How does a small helical protein grip a surface where greasy side chains lie among charged ones? It has to cover the hydrocarbon without stranding polar groups away from water. That is the problem posed by this site, built largely from strands, on the ATP synthase epsilon chain from Cardiobacteriaceae.

Target sequence: MSTPFQVYIVSPDRALFSGEVVQIVAPAEYGELGILSNHIPLIATLKPGQVRLTKSDGEEEVLYVSGGFIEVQSKQTIILADEAARAAELDEEKIKEAKARAEKLIKSPDGEINYERMKNYEKMQIELVQLTAQLAAIRRHRQ

The starting binder, 64 residues with two helices: GERSKEELRREMREFLRELRRARREKKEEMRRRGGVDDEELAEYLSKIIGEKKDFIFEARRRLQ

A model of the two together, with the target as the first chain:
Amino acid sequence: MSTPFQVYIVSPDRALFSGEVVQIVAPAEYGELGILSNHIPLIATLKPGQVRLTKSDGEEEVLYVSGGFIEVQSKQTIILADEAARAAELDEEKIKEAKARAEKLIKSPDGEINYERMKNYEKMQIELVQLTAQLAAIRRHRQ
Amino acid sequence: GERSKEELRREMREFLRELRRARREKKEEMRRRGGVDDEELAEYLSKIIGEKKDFIFEARRRLQ
């Protein structure tokens, strides 16, 4: 029997989910974390990736998160996301274009590296990881 | 009265920054004690989240 538990997914901009699920899979910092009802309490830091919710009817909902925290209790799980979006709301073509631009900027280095250039490079690497995670969430949603 | 949506967003961002800082500082304290205990760290952060549960649920209800 699939026992439901309550899940909340909230970002500073909006609430993205509130409801009962039978399973949640989240992109914890050290690997994917799968949660069922009556899981022992835990908290983990999230990295860019997809959150997958399985409802009692077997239907799956997929969301992108840029990072944050997941807090698990036996009957309740809260995700506090830095940024989040439902996979169905993401514009695949715009994300592919943004990824291509980021890849071009990374591949065109000048000869010398300084503090400002290294900081911009790190920012582009973070953005690339986030865009890749958004595309993965879209692809999962379409399955 | 009631907080505006802009105040709720600002306070949520501040809370996320506070959680990151608290996690970082607690881990450093644990390292000085001989090593990081993941269960103790989780308990500590869960207490901080618990103290803010009313705010988190208000933000959930009111942000769109």

All structures and binding changes here are computed, and none has been confirmed by measurement. Each trial mutates the working design, the best binder so far.

Problem: What do L16V/L63H, one mutation in each helix, do to the starting binder?

Solution: Predicted affinity falls. L16 rests against target P12 and L80, and L63 against target R14. Shorter valine may not bridge the same gap, but the variant cannot be placed reliably, so its contacts are unknown.

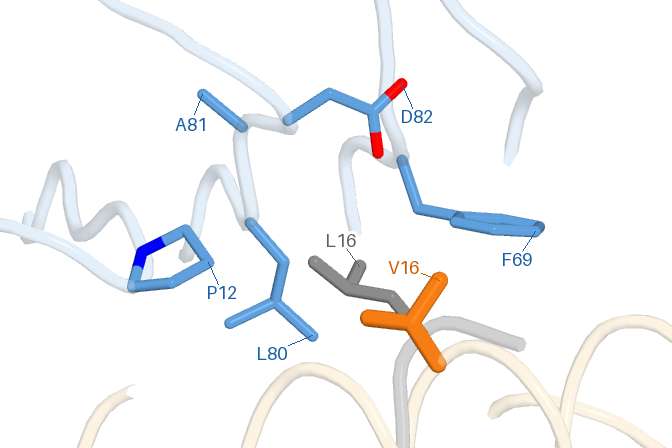
L16V overlaid on the earlier pose, with the old side chain gray, the new one orange, and target residues including P12, F69 and L80 blue. These views use one predicted model apiece and draw its polar contacts as dashes; some don't hold up in repeat predictions, and the text doesn't count them.

Problem: How does the binder take two glutamates, M12E/Q64E?

Solution: Its predicted affinity falls. M12 covers target P12, while terminal Q64 only grazes target R14. No dependable pose emerges, though putting a charge against a proline ring is a plausible cost.

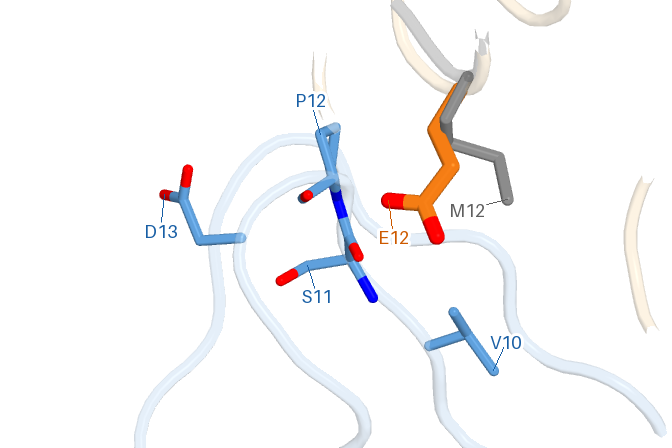
M12E overlaid on the earlier pose, near target V10, P12 and D13.

Problem: What happens with R23V/S46N?

Solution: Predicted affinity falls. R23 forms a salt bridge with target E29 and a hydrogen bond with target T45, while S46 hydrogen-bonds to target E71 and Q73. Valine's side chain cannot make such bonds and asparagine reaches farther than serine, but the new arrangement is uncertain.

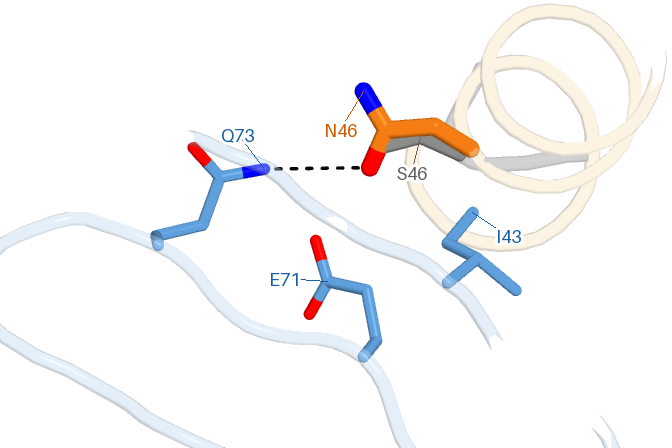
S46N beside target I43, E71 and Q73.

Problem: What if helix 1 loses one charge and gains another, through R13M/L19K?

Solution: The result is a fall in predicted affinity. R13 touches target P12 and pairs with target D13, and L19 lies on target F69. Methionine cannot keep that ion pair, and lysine may suit the ring less well, although there is no trustworthy pose to check.

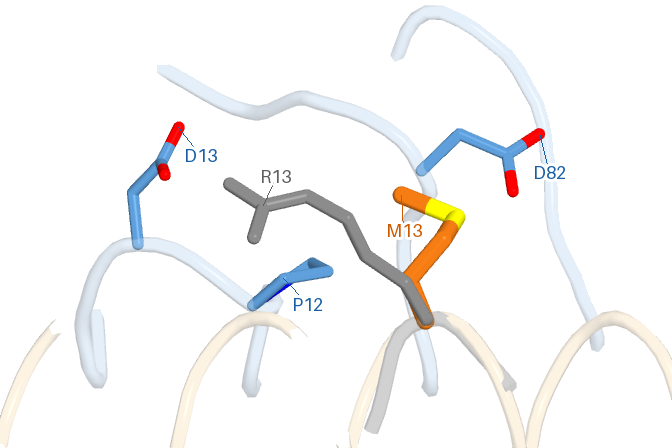
R13M overlaid on the earlier pose, near target P12, D13 and D82.

Problem: What comes of K53V/F55L in helix 2?

Solution: Predicted affinity rises sharply, and both mutations enter the working design. K53 gives up a salt bridge with target E71 and contact with target I78. V53 holds no lasting contact, and neither residue at 55 does. Elsewhere, L63 gains target D13 and R60 loses its hydrogen bond to target S18. These contacts do not explain so large a gain.

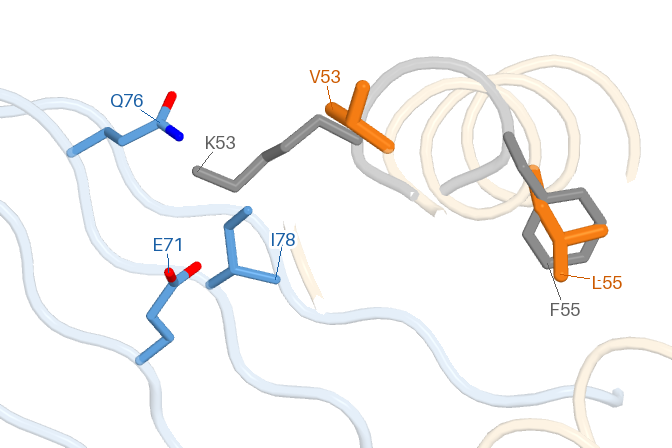
K53V/F55L with target E71, Q76 and I78.

Problem: How does replacing two isoleucines, I49R/I56M, turn out?

Solution: Predicted affinity falls steeply. Both isoleucines lean on target L80, and I49 also meets target E71. Arginine could in principle pair with that glutamate, but would bring charge to a hydrophobic patch. The variant's placement is unresolved.

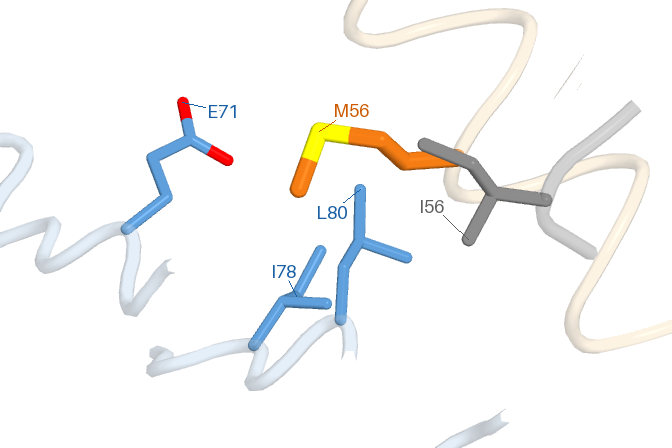
I56M near target E71, I78 and L80.

Problem: What if an aromatic ring and a charge trade places, in F57R/R60Y?

Solution: There is a large fall in predicted affinity. Y60 keeps the arginine's contacts with target Y8 and V10 and adds target A15, F17 and S18. R57, however, loses the phenylalanine's hold on target Y8, which may matter more than the wider coverage.

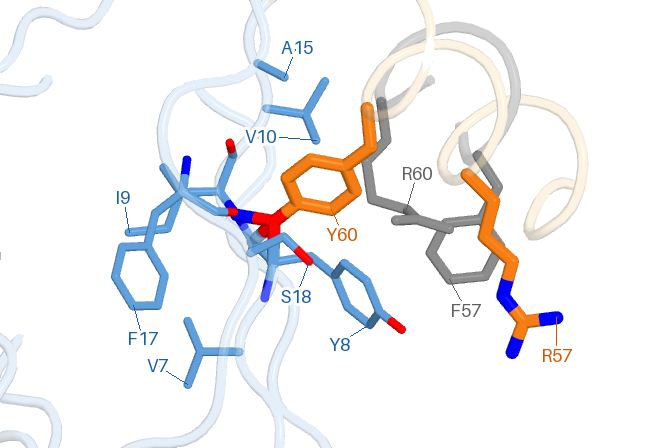
F57R/R60Y with target Y8, V10, A15, F17 and S18.

Problem: How do the same positions respond to F57T/R60W?

Solution: Predicted affinity again falls sharply. Both original residues contact target Y8. Threonine offers it much less surface than phenylalanine, and bulky tryptophan may not fit, though the model settles on no clear pose.

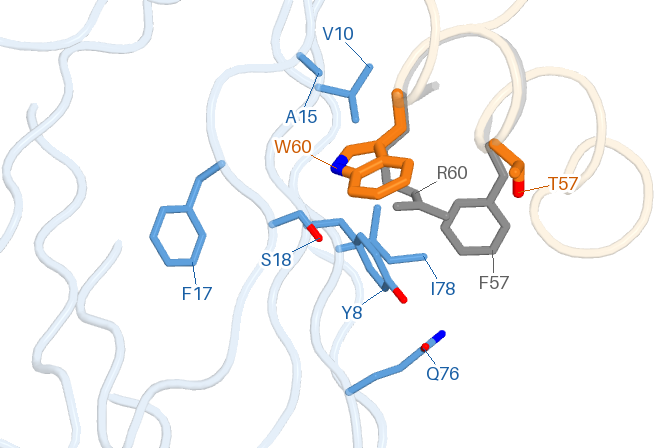
F57T/R60W with target Y8, V10, A15 and I78.

Problem: What is the effect of removing two arginines with R9I/R23Y?

Solution: Predicted affinity holds about level, and the working design stays. I9 keeps target P12 and adds target D13. Y23 lies against target T45 and F69 without the arginine's hydrogen bond or its salt bridge to target E29. R13 also loses its bridge to target D13, while A42 gains target L42. Perhaps those ion pairs are worth little, or the new packing offsets them.

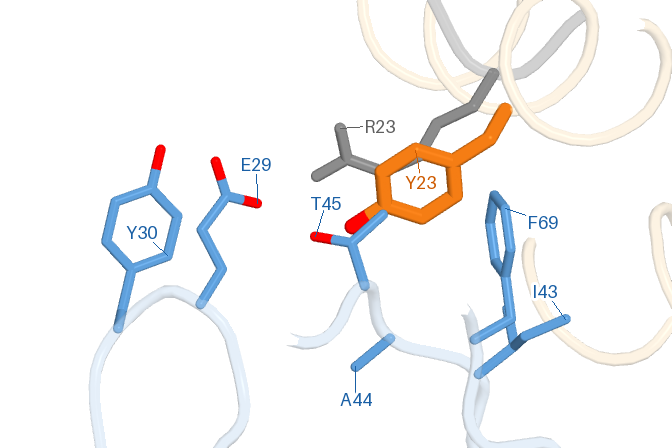
R23Y near target E29, T45 and F69.

Problem: Where does R13E/F15Y lead?

Solution: To a steep fall in predicted affinity. Glutamate replaces the positive partner of target D13 with a negative one, so repulsion is a reasonable guess. Tyrosine also adds a hydroxyl where F15 skims target L80. Without a reliable pose, neither effect can be checked.

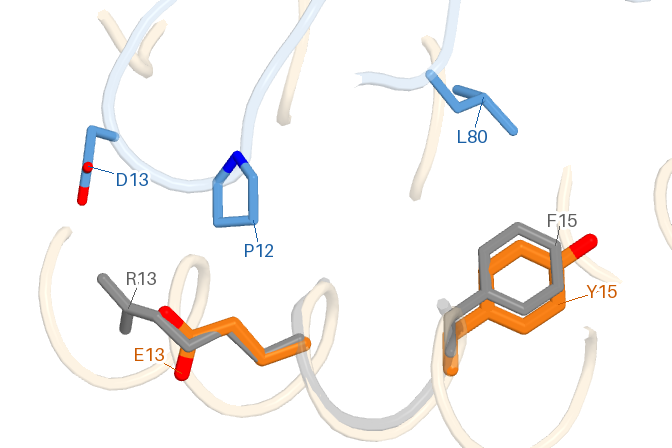
R13E/F15Y overlaid on the earlier pose, with target P12, D13 and L80.

Problem: What about R13H/Q64E?

Solution: Predicted affinity falls. H13 stays on target P12 but loses the salt bridge to target D13, as expected of a mostly neutral side chain, although R9 now touches that aspartate. E64, like the glutamine, merely brushes target R14 and A15.

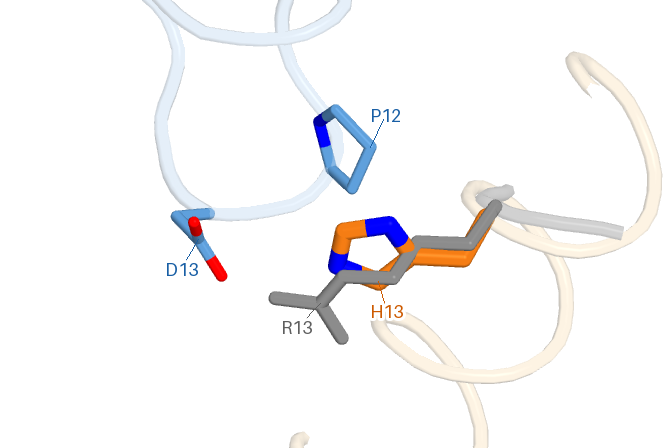
R13H beside target P12 and D13.

Problem: How does I49R/Q64Y fare?

Solution: Predicted affinity falls heavily, and the binding geometry is uncertain. I49 sits on target E71 and L80, whereas Q64 is peripheral. Both variants carrying I49R fare badly, which casts suspicion on the arginine without isolating it.

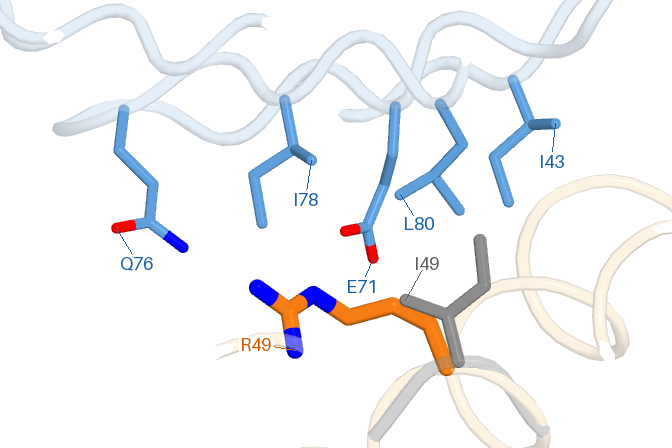
I49R overlaid on the earlier pose, near target I43, E71 and L80.

Problem: What follows from A42T/V53K, which restores the starting lysine?

Solution: Predicted affinity rises, and both mutations are carried forward. Where A42 hardly reaches target I43, the larger T42 nestles against target P41 and L42. K53 regains target I78, though not its earlier salt bridge, and R23 trades its hydrogen bond to target T45 for simple contact. Added packing at either mutated position could explain the gain.

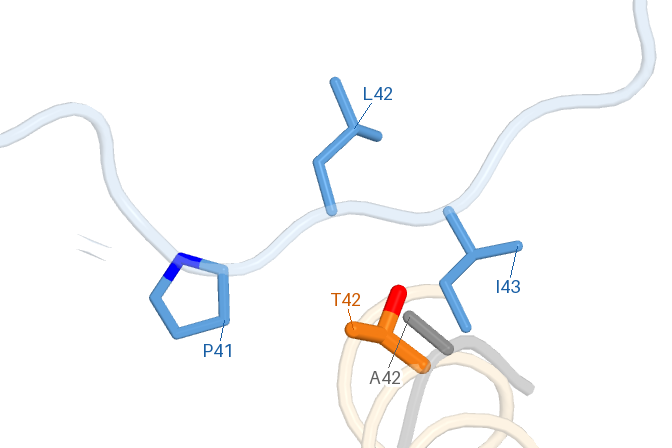
A42T beside target P41, L42 and I43.

Problem: What does R20Q/Q64W do to this new working design?

Solution: Its predicted affinity falls sharply. R20 lies across target F69 and pairs with target D82, a salt bridge that neutral glutamine cannot make. Tryptophan adds bulk where Q64 grazes target R14 and A15. The new contacts cannot be assigned with confidence.

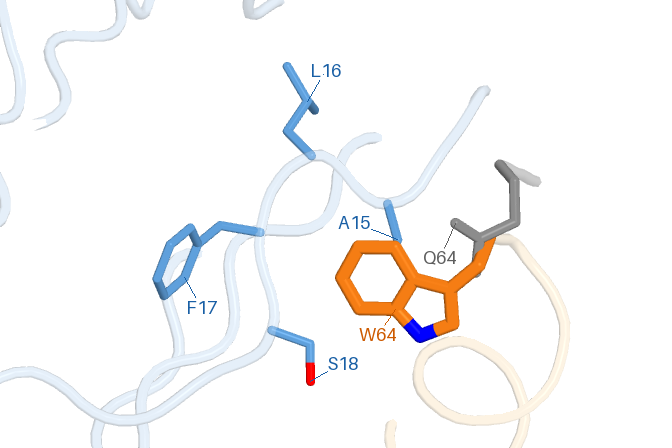
Q64W with target A15, L16, F17 and S18.

Problem: How are two new charges, L19R/F57E, received?

Solution: Predicted affinity falls a long way. R19 keeps the leucine's contact with target F69 and hydrogen-bonds to target T45, but E57 lets go of target Y8. Despite some gains elsewhere, R20 leaves target F69 and T42 leaves target P41 and L42. New hydrogen bonds apparently cannot repay the lost packing.

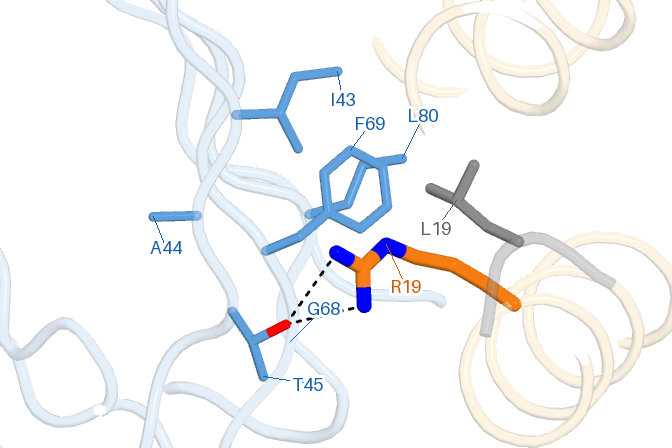
L19R near target I43, T45 and F69.

Problem: What do two lysines, L45K/R60K, bring?

Solution: Predicted affinity falls steeply. L45 rests on target I43, and R60 stretches over target Y8, V10 and A15. Lysine at 45 would put a charge against a nonpolar side chain, a plausible penalty, but the pose is too uncertain to say.

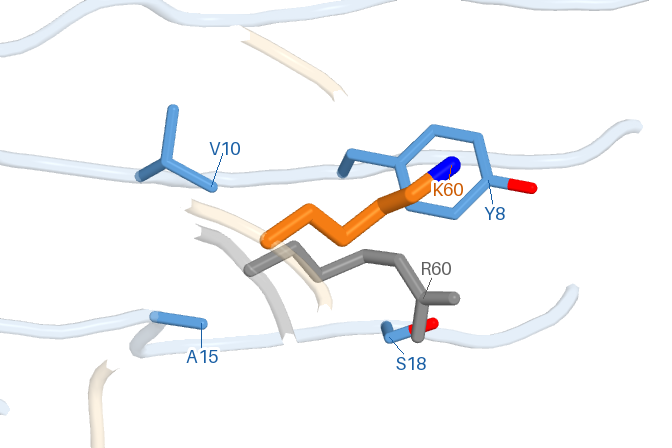
R60K with target Y8, V10, A15 and S18.

Problem: What results from R20F/L63V?

Solution: A large fall in predicted affinity. F20 covers target G68 and F69 but forfeits the salt bridge to target D82. V63 touches target A15, losing the leucine's backbone hydrogen bond to it and contacts with target D13 and R14. F57 also slips off target Y8, so several losses may contribute.

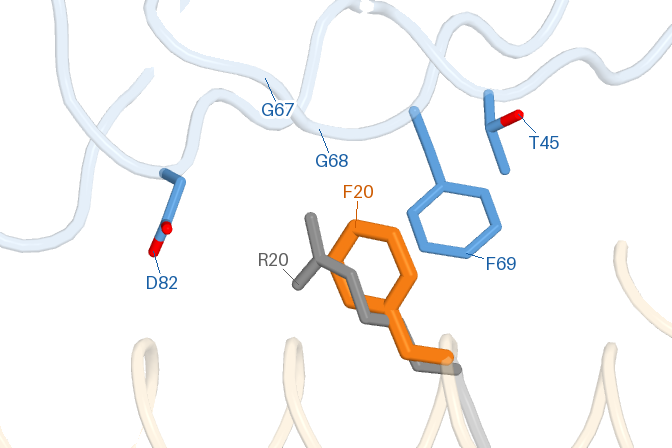
R20F near target G68, F69 and D82.

Problem: What if two leucines turn polar, in L19Q/L63K?

Solution: Predicted affinity falls heavily. L19 covers target F69, while L63 lies along target D13 and R14. Glutamine may be a poorer partner for the ring, and lysine could repel the target arginine, though no firm pose confirms either idea.

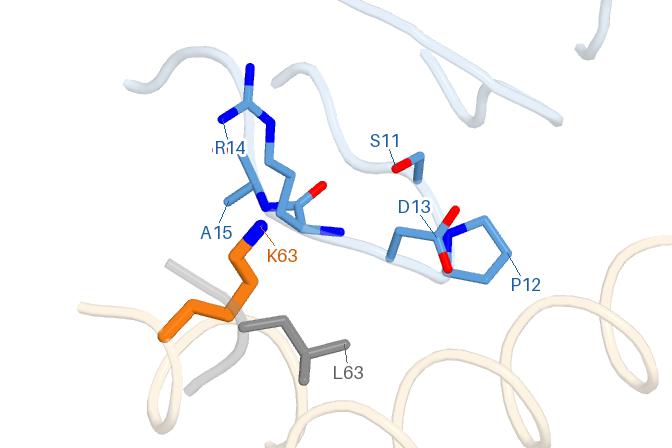
L63K overlaid on the earlier pose, near target D13, R14 and A15.

Problem: How do the neighbouring mutations A59Q/R60V play out?

Solution: Predicted affinity rises, and both join the working design. A59 scarcely reaches the target, whereas Q59 meets target V10, R14 and A15 and hydrogen-bonds to the backbone of target S11 and P12. V60 keeps only target Y8, perhaps leaving room for the glutamine. L63 leaves target D13 and R14, while R9 pairs with target D13, M12 gains target V10 and L16 gains target F69. Neither mutation can take the credit alone.

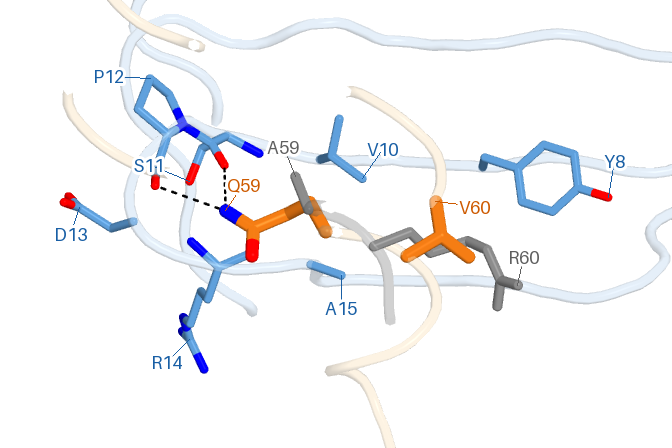
A59Q/R60V with target Y8, V10, S11, P12, R14 and A15.

The best design overall carries A42T/F55L/A59Q/R60V. Its predicted affinity is far above the starting binder's, and its interface is modelled with confidence.

Final sequence: GERSKEELRREMREFLRELRRARREKKEEMRRRGGVDDEELTEYLSKIIGEKKDLIFEQVRRLQ

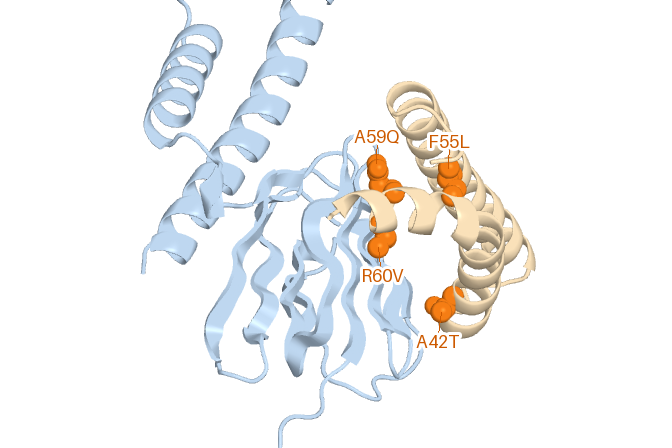
The whole final complex, with the target pale blue, the binder pale orange, and the side chains that differ from the start as orange spheres.

What does this target want from a binder? Because mutations come in pairs, single positions are judged by inference, but the predictions favor a nonpolar face across both helices. Binder M12 and L16 cover target P12, L16 and L19 cover target F69, L45 meets target I43, I49 and I56 share target L80, and F57 rests on target Y8.

Around that face, they favor polar side chains with specific partners: binder R20 with target D82, S46 with target E71 and Q73, Q59 with the backbone of target S11 and P12, and an arginine near target D13. Compact T42 and V60 fit beside target L42 and Y8 respectively, while L55 accompanies a large predicted gain without any lasting target contact.

The predictions disfavor variants that put charged or polar side chains at binder positions 12, 19, 45, 49 or 57, an acid at 13, or a large aromatic at 60, as well as those that give up R20 or L63.